# A nanobody against a bacterial DUF4258 protein

The target is a bacterial DUF4258 domain-containing protein.

Target sequence: MKRQRWPEWWDWELELSPHLFKRMVDRGFSELDLRMMLEHSRGYRPDIVEGQWVIVTSHRRRTWEVIVEPDFDAERLVVITAYPCWES

Starting nanobody, numbered sequentially along the chain: QVQLVETGGGLVQAGGSLRLSCVASGGTSSIKTIGWFRQAPGKERDFVAGIFWYDSSTYYQDSVKGRFTISRDNAKNTVYLQMNSLKPEDTAVYYCKALVRASGGSGDVEDVWGRGTLVTVSS

Folding the sequences together gives this model.
Amino acid sequence: MKRQRWPEWWDWELELSPHLFKRMVDRGFSELDLRMMLEHSRGYRPDIVEGQWVIVTSHRRRTWEVIVEPDFDAERLVVITAYPCWES
Amino acid sequence: QVQLVETGGGLVQAGGSLRLSCVASGGTSSIKTIGWFRQAPGKERDFVAGIFWYDSSTYYQDSVKGRFTISRDNAKNTVYLQMNSLKPEDTAVYYCKALVRASGGSGDVEDVWGRGTLVTVSS
């Protein structure tokens, strides 16, 4: 059985990047969907871009990934983008 | 920059097997997922199977579970779709798709598609 411990930045206030709003339209998710995806996340890993993290979650019965960047100076979690692992 | 090439399509009898290959080249360290999709004539393109690049975990459309297996050979940058117990309704053009982390600092993810390979299952 795998156990997941969330990092200290997990509870920080979200900051939504300007590009994220375009992706909400293009990929069909709302800010509420995003908050639910983060709340019900299954795990996380470092991203290829240093300082960023990939959060693994589900939305509409599909696996999604949400890319975030903790801002330690502001104590905010910047949401960079989100995408399904496959389209419907 | 990432490019995908599918091979392995062809004509096969119902109940038979085929293995499709998707060879990835260029910037392959930027790949987040690779998946197989299929499109029958007059139908929308449908998800078939996918694999996470990071941990190689796999996902399948319900209609293919138990019959199809997606797998990966990291040394060859190749993803396979082993298709067993083929049915006429599996007839379609099969496409490989990658989700690739874009360059340029926004951190966005973009789709890359292969050209497709035709699979025909005869009764």

All structures and outcomes here are computed predictions, and none has been tested experimentally.

## Contacts with the target's arginines and Tyr83

The first variant changes the binder's tyrosine 54 to aspartate, aspartate 108 to tyrosine and valine 109 to leucine. Tyr54 rests on the target's Arg45 and Val109 on its Tyr83, while Asp108 forms salt bridges with the target's Arg23 and Arg27 and a hydrogen bond with Thr81. It would seem that these mutations leave predicted affinity far lower. No reliable pose emerges, and the three effects cannot be separated.

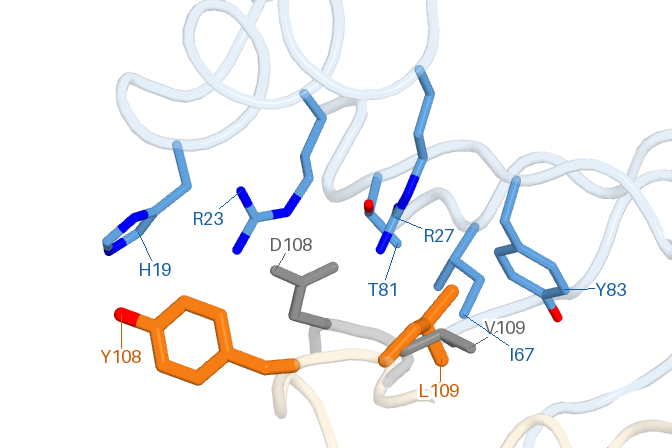
Aspartate 108 to tyrosine and valine 109 to leucine, overlaid on the earlier pose near the target's Arg23, Arg27 and Tyr83, with old side chains gray, new ones orange and target residues blue. Dashes in these pictures mark polar contacts in a single prediction; a bond that most other predictions lack is treated as absent in the text.

Next comes tyrosine 54 to threonine alone, at the CDR2 contact with the target's Arg45. Given this mutation, the binder is expected to bind far worse, and its placement becomes uncertain. An aromatic ring offers arginine a broad face to lie against, which a short, branched threonine probably cannot replace.

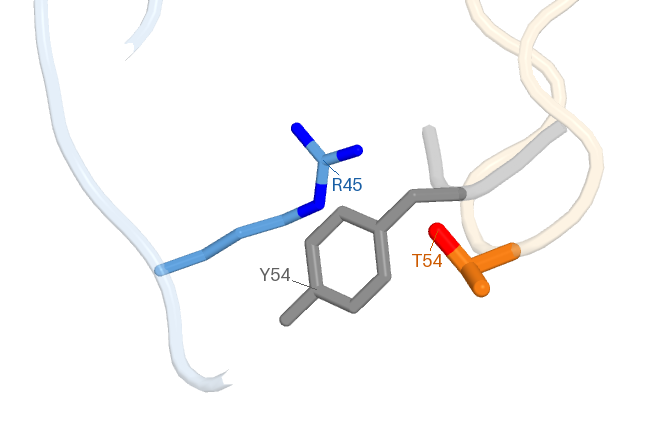
Tyrosine 54 to threonine, beside the target's Arg45.

Another variant combines serine 30 to arginine, leucine 99 to aspartate and valine 109 to threonine. Ser30 grazes the target's Ile48, and Leu99 and Val109 both pack against its Tyr83. With these introduced, predicted affinity falls sharply and no dependable pose remains. Making two hydrophobic neighbors of that ring polar is a plausible cause, though Arg30 may contribute.

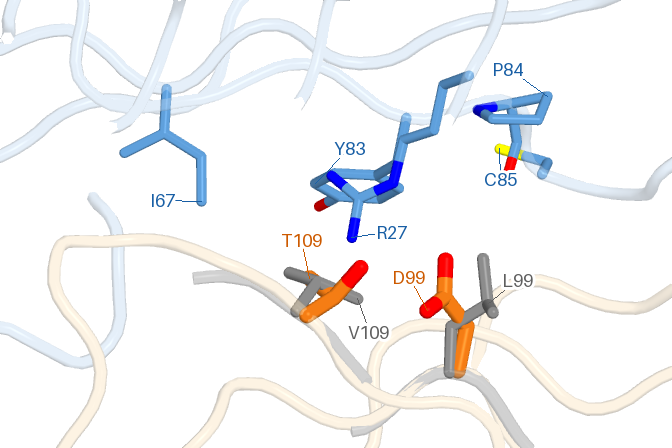
Leucine 99 to aspartate and valine 109 to threonine, overlaid on the earlier pose around the target's Tyr83.

Aspartate 108 to tyrosine now appears by itself, replacing the partner of the target's helical Arg23 and Arg27. This binder is modelled to engage the target far less tightly than the running best, again without a trustworthy pose. The likely reason is that a bulky, neutral ring cannot balance two positive charges.

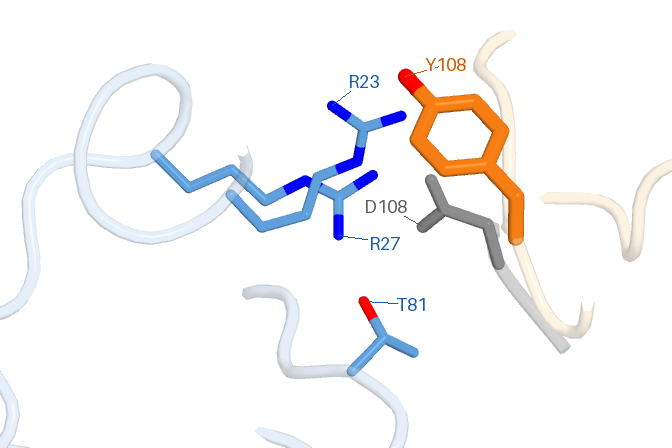
Aspartate 108 to tyrosine, overlaid on the earlier pose with the target's Arg23, Arg27 and Thr81.

## CDR3 and the contacts along the target's C-terminal stretch

Glycine 105 to serine alters a CDR3 residue with no consistent target contact. This appears to leave predicted affinity higher, and the variant becomes the running best. Ser105 finds no regular partner either, and the binder's Thr33 and Phe52 lose their packing on the target's Cys85 and Glu65, respectively. The contacts do not explain the gain; perhaps serine restrains a glycine-rich loop.

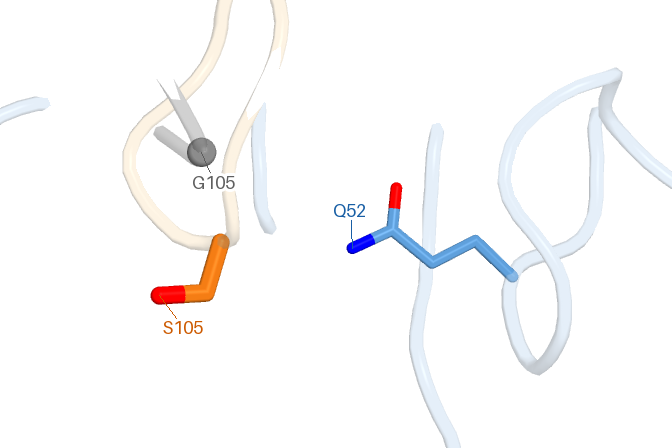
Glycine 105 to serine, near the target's Gln52.

Tyrosine 59 to isoleucine comes with glycine 107 to valine. Tyr59 lies against the target's Trp86, and Gly107 just brushes its Ile80. With this pair, the model suggests, the binder will bind worse. Ile59 still meets Trp86, Val107 packs on Ile80, and the binder's Asp108 picks up the target's His19. Added contacts evidently need not help, and valine may strain a backbone suited to glycine.

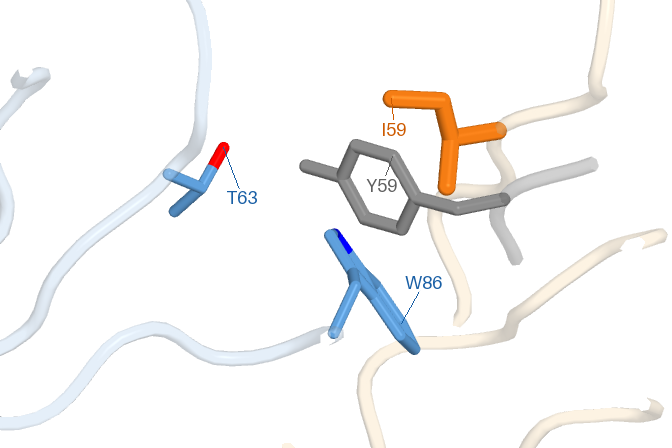
Tyrosine 59 to isoleucine, with the target's Thr63 and Trp86.

The next pair is lysine 32 to arginine and phenylalanine 52 to leucine. Lys32, in CDR1, forms a salt bridge with the target's Asp47 and packs on Tyr83, close to the like-charged Arg45; Phe52 touches the target's Cys85 and Trp86. With both introduced, computed affinity rises, and this is the new running best. Arg32 keeps lysine's contacts and adds a hydrogen bond to Tyr83, while Leu52 also reaches the target's Thr63. The binder's Lys97 pairs with the target's Glu87 as well. Arginine's extra hydrogen-bond donors or leucine's fit could be responsible.

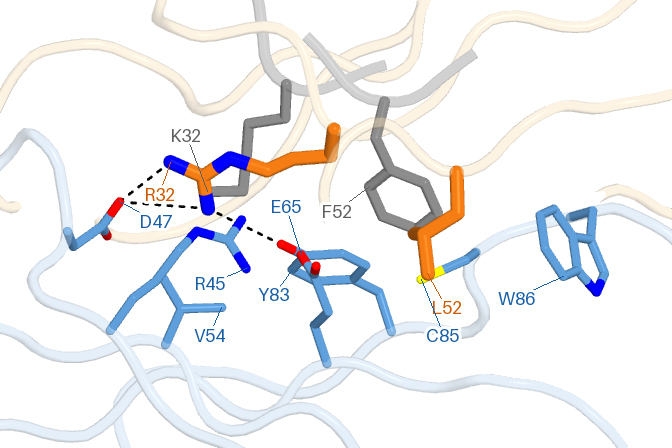
Lysine 32 to arginine and phenylalanine 52 to leucine, among the target's Asp47, Tyr83, Cys85 and Trp86.

Serine 57 to glutamate, tyrosine 59 to aspartate and valine 109 to methionine follow together. Ser57 skims the target's Trp86, Tyr59 packs on it, and Val109 sits on the target's Tyr83. The resulting binder is predicted to hold the target far less tightly than the running best. Glu57 gains a salt bridge to the target's Arg42, and Asp59 and Met109 keep their positions' partners, but the binder's Arg32 loses Tyr83 and its Tyr54 loses Val56. The new charges or the longer methionine may disturb that packing.

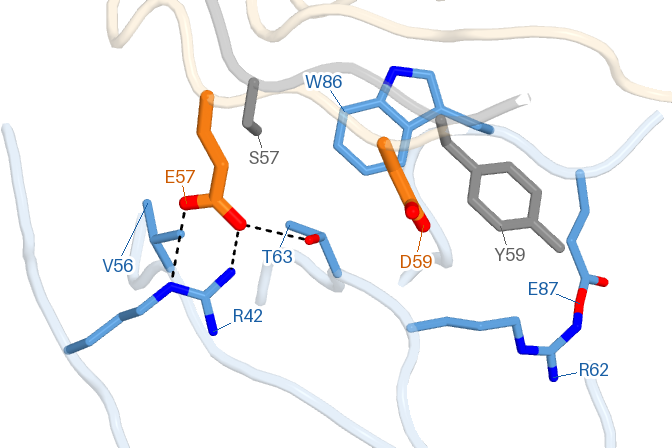
Serine 57 to glutamate and tyrosine 59 to aspartate, near the target's Arg42, Thr63 and Trp86.

## CDR1 and its partners across the interface

Arginine 32 to glutamine is joined by alanine 102 to threonine and aspartate 108 to tyrosine. Arg32 holds the target's Asp47 and Tyr83, Ala102 grazes its Val49, and Asp108 pairs with its Arg23 and Arg27. Together these seem to leave predicted affinity far lower, with no settled pose. Tyr108 was already enough for such a drop, so we learn little about the other two.

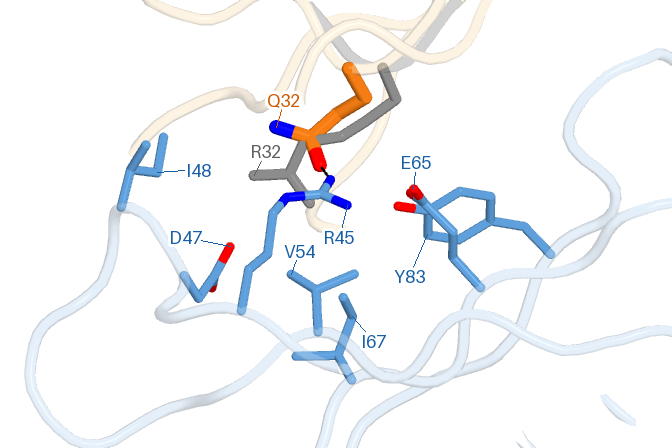
Arginine 32 to glutamine, with the target's Arg45, Asp47 and Tyr83.

Serine 30 to glycine removes a side chain that scarcely meets the target's Ile48. So mutated, the binder is expected to bind about as well, and the running best stands. Gly30 keeps the same glancing contact, suggesting the hydroxyl does little.

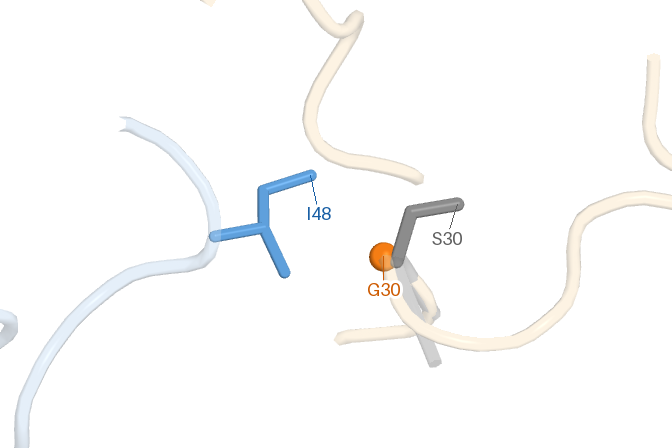
Serine 30 to glycine, beside the target's Ile48.

Arginine 32 to lysine is combined with aspartate 108 to tyrosine and valine 109 to isoleucine. Arg32 and Val109 share the target's Tyr83, while Asp108 holds its two helical arginines. With these in place, modelled affinity falls steeply. Lys32 keeps the target's Asp47 but loses Tyr83, which Ile109 still touches. Tyr108 lies against the target's His19 with neither salt bridge, and that loss is probably sufficient.

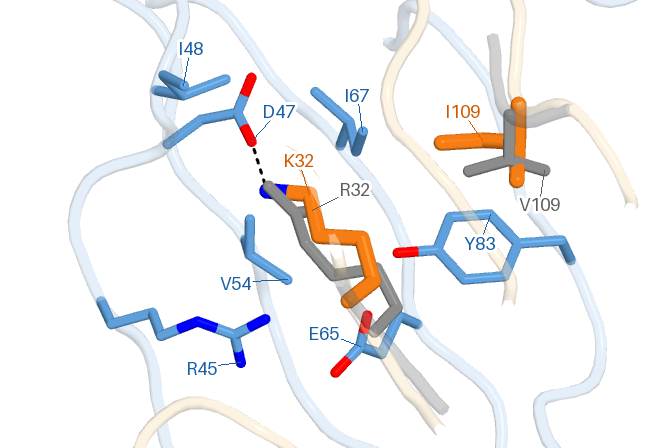
Arginine 32 to lysine and valine 109 to isoleucine, around the target's Asp47 and Tyr83.

Aspartate 108 to serine puts a small, neutral residue at the contact with the target's Arg23, Arg27 and Thr81. In the prediction, this binder engages far less tightly than the running best. Ser108 only grazes Arg23. Since small and large replacements both cost so much, the missing carboxylate is a better explanation than crowding.

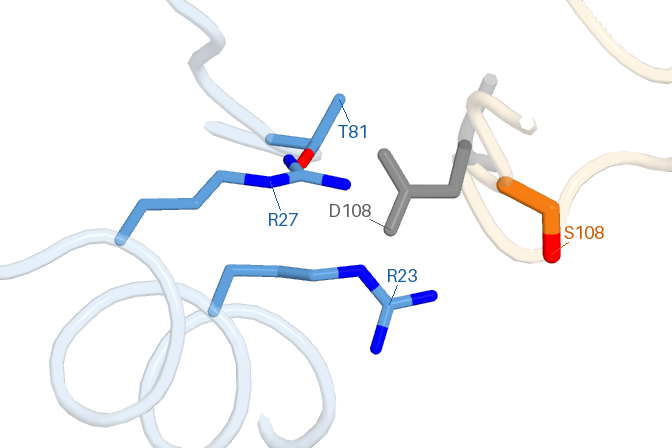
Aspartate 108 to serine, facing the target's Arg23, Arg27 and Thr81.

## CDR2 and the target's strands

Arginine 32 to proline accompanies tyrosine 54 to arginine. Arg32 contacts the target's Asp47 and Tyr83, and Tyr54 covers its Arg45 and Val56. These mutations apparently leave computed affinity far lower, and the binder finds no convincing pose. Proline cannot form the salt bridge, and Arg54 would face another positive charge; either could account for it.

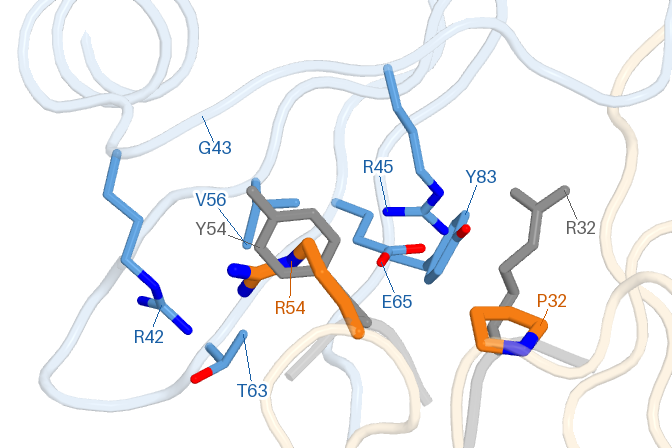
Arginine 32 to proline and tyrosine 54 to arginine, overlaid on the earlier pose near the target's Arg45, Val56 and Tyr83.

The next variant carries arginine 32 to lysine, leucine 52 to lysine and tyrosine 54 to phenylalanine. Arg32 and Tyr54 have the partners just described, and Leu52 packs on the target's Thr63, Cys85 and Trp86. Given all three, the binder is predicted to bind far worse. Lys32 loses the target's Tyr83, and Phe54 retains only its Arg45. Lys52 trades its packing for a salt bridge to the target's Glu65, close to the positive Arg45, which looks a poor exchange.

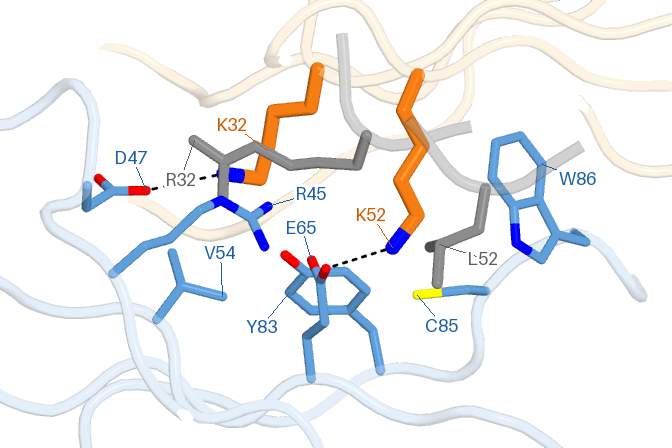
Arginine 32 to lysine and leucine 52 to lysine, among the target's Arg45, Asp47, Glu65 and Tyr83.

Tyrosine 54 to phenylalanine alone takes the hydroxyl off the ring that covers the target's Arg45 and Val56. With it introduced, predicted affinity holds about steady, and the running best is unchanged. Phe54 keeps both contacts and spreads onto the target's Gly43, Tyr44 and Val54, though the binder's Arg32 loses its hydrogen bond to Tyr83. The ring thus seems to be what matters, and the previous drop more likely involves the lysines.

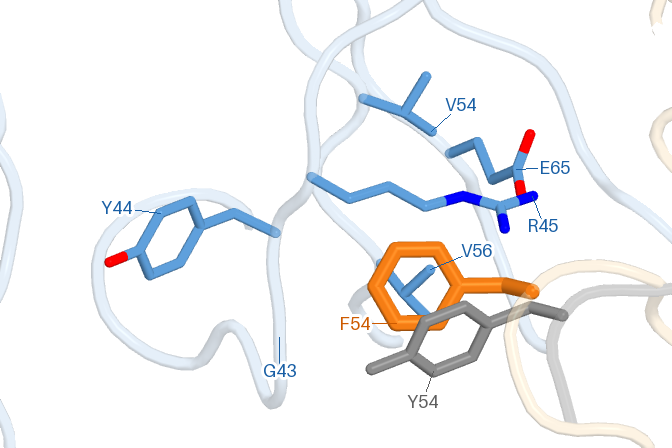
Tyrosine 54 to phenylalanine, against the target's Gly43, Tyr44, Arg45, Val54 and Val56.

## The CDR3 tip and the edges of the site

Serine 30 to glycine returns with serine 103 to proline and glycine 104 to threonine. Ser30 brushes the target's Ile48, while the other two have no lasting contact. This binder is computed to engage more tightly than the running best, and takes its place. Gly30 still grazes Ile48, Pro103 lightly touches the target's Ile48 and Val49, and Thr104 its Val49 and Gln52. The binder's Ser105 and Ser106 gain backbone hydrogen bonds with the target's Gln52 and Arg23, respectively. Since Gly30 alone made little difference, the CDR3 pair probably helps, perhaps by stiffening the loop.

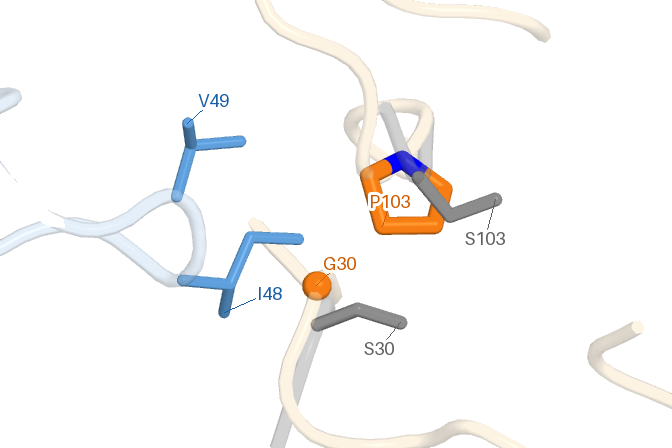
Serine 103 to proline and serine 30 to glycine, near the target's Ile48 and Val49.

Proline 103 to alanine is paired with serine 105 to histidine. Pro103 skims the target's Ile48 and Val49, and Ser105 has the backbone hydrogen bond with its Gln52. The pair seems to leave predicted affinity about where it was, and is not kept. Ala103 packs on Ile48, and His105 preserves the backbone bond while adding a hydrogen bond to the target's Glu69. Proline appears dispensable here, unless the two effects cancel.

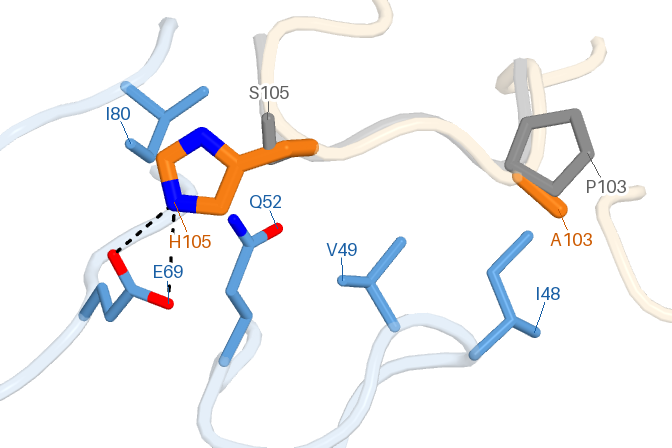
Proline 103 to alanine and serine 105 to histidine, with the target's Ile48, Gln52 and Glu69.

Arginine 101 to asparagine comes with alanine 102 to methionine and glycine 107 to leucine. Arg101 forms a salt bridge with the target's Asp47, hydrogen-bonds to Gln52 and packs on Ile48 and Ile67. Ala102 grazes the target's Ile48, and Gly107 its Arg23, Ile80 and Thr81. With these mutations, the binder is expected to bind worse. Asn101 only brushes the target's Ile48 and Val49, Met102 has no stable partner, and Leu107 packs on the target's Ile80. Losing arginine's reach and charge is a likely cause, although bulk at 107 has now accompanied two declines.

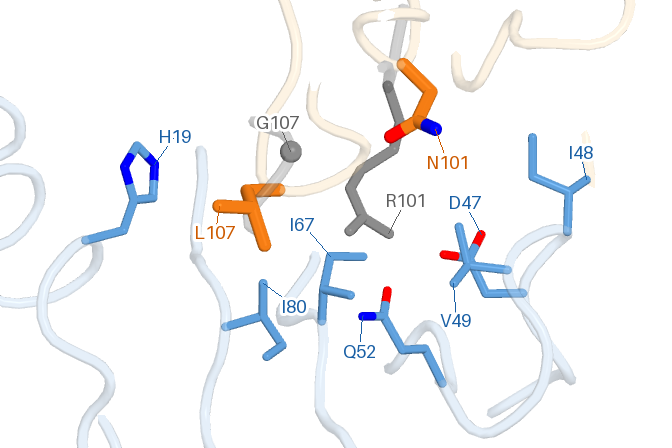
Arginine 101 to asparagine and glycine 107 to leucine, near the target's Asp47, Gln52, Ile67 and Ile80.

Tyrosine 59 to glycine and alanine 102 to valine replace residues that pack on the target's Trp86 and skim its Ile48, respectively. With both introduced, modelled affinity stays roughly level, so the running best remains. Gly59 hardly reaches Trp86 and Val102 makes no regular contact, but the binder's Phe47 now packs on Trp86 and its Ser57 hydrogen-bonds to the target's Arg42. These neighbors may compensate. Tyr59 seems expendable, which shifts suspicion for the earlier Ile59 result toward Val107.

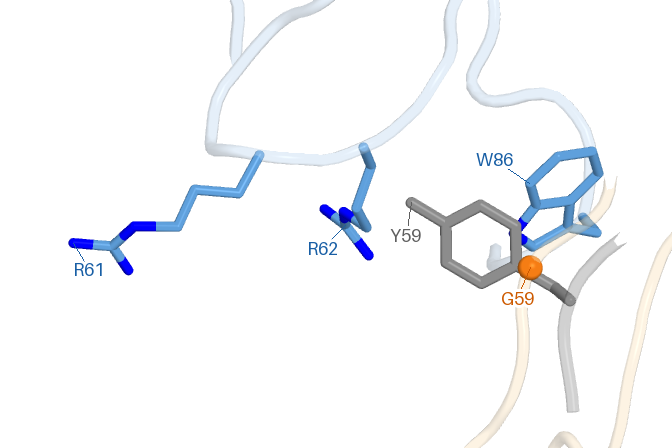
Tyrosine 59 to glycine, beside the target's Arg61, Arg62 and Trp86.

## What this target wants

The best design overall carries Gly30, Arg32, Leu52, Pro103, Thr104 and Ser105. It is predicted to bind far better than the starting nanobody, with a confidently modelled interface.

Final sequence: QVQLVETGGGLVQAGGSLRLSCVASGGTSGIRTIGWFRQAPGKERDFVAGILWYDSSTYYQDSVKGRFTISRDNAKNTVYLQMNSLKPEDTAVYYCKALVRAPTSSGDVEDVWGRGTLVTVSS

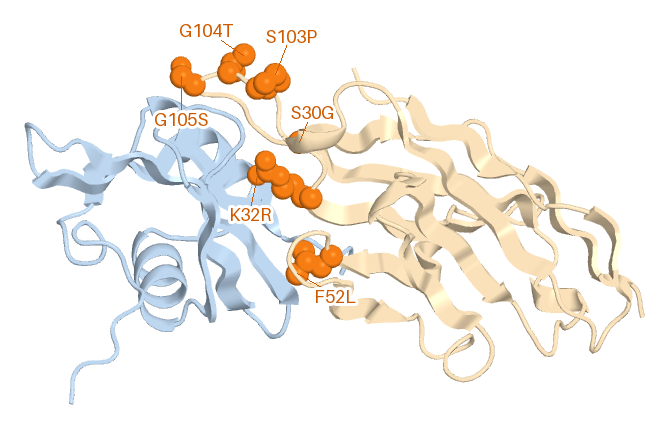
The final complex, with the target pale blue, the binder pale orange and side chains that differ from the start as orange spheres.

The predictions most clearly favor two features of the binder: aspartate at 108, facing the target's Arg23 and Arg27, and an aromatic ring at 54, over its Arg45. On evidence from combined mutations, they also favor arginines at 32 and 101 around the target's Asp47, leucine at 52 against its Cys85 and Trp86, and hydrophobic Leu99 and Val109 on its Tyr83. At the CDR3 tip they prefer a less glycine-rich loop that makes backbone hydrogen bonds to the target, while binder positions 30, 59 and 102 tolerate some change.

They argue against removing the charge at 108 or the ring at 54 and, more tentatively, against charge at 52 or 99 and bulk at 107. A new salt bridge is unlikely to pay if it comes at the cost of existing packing.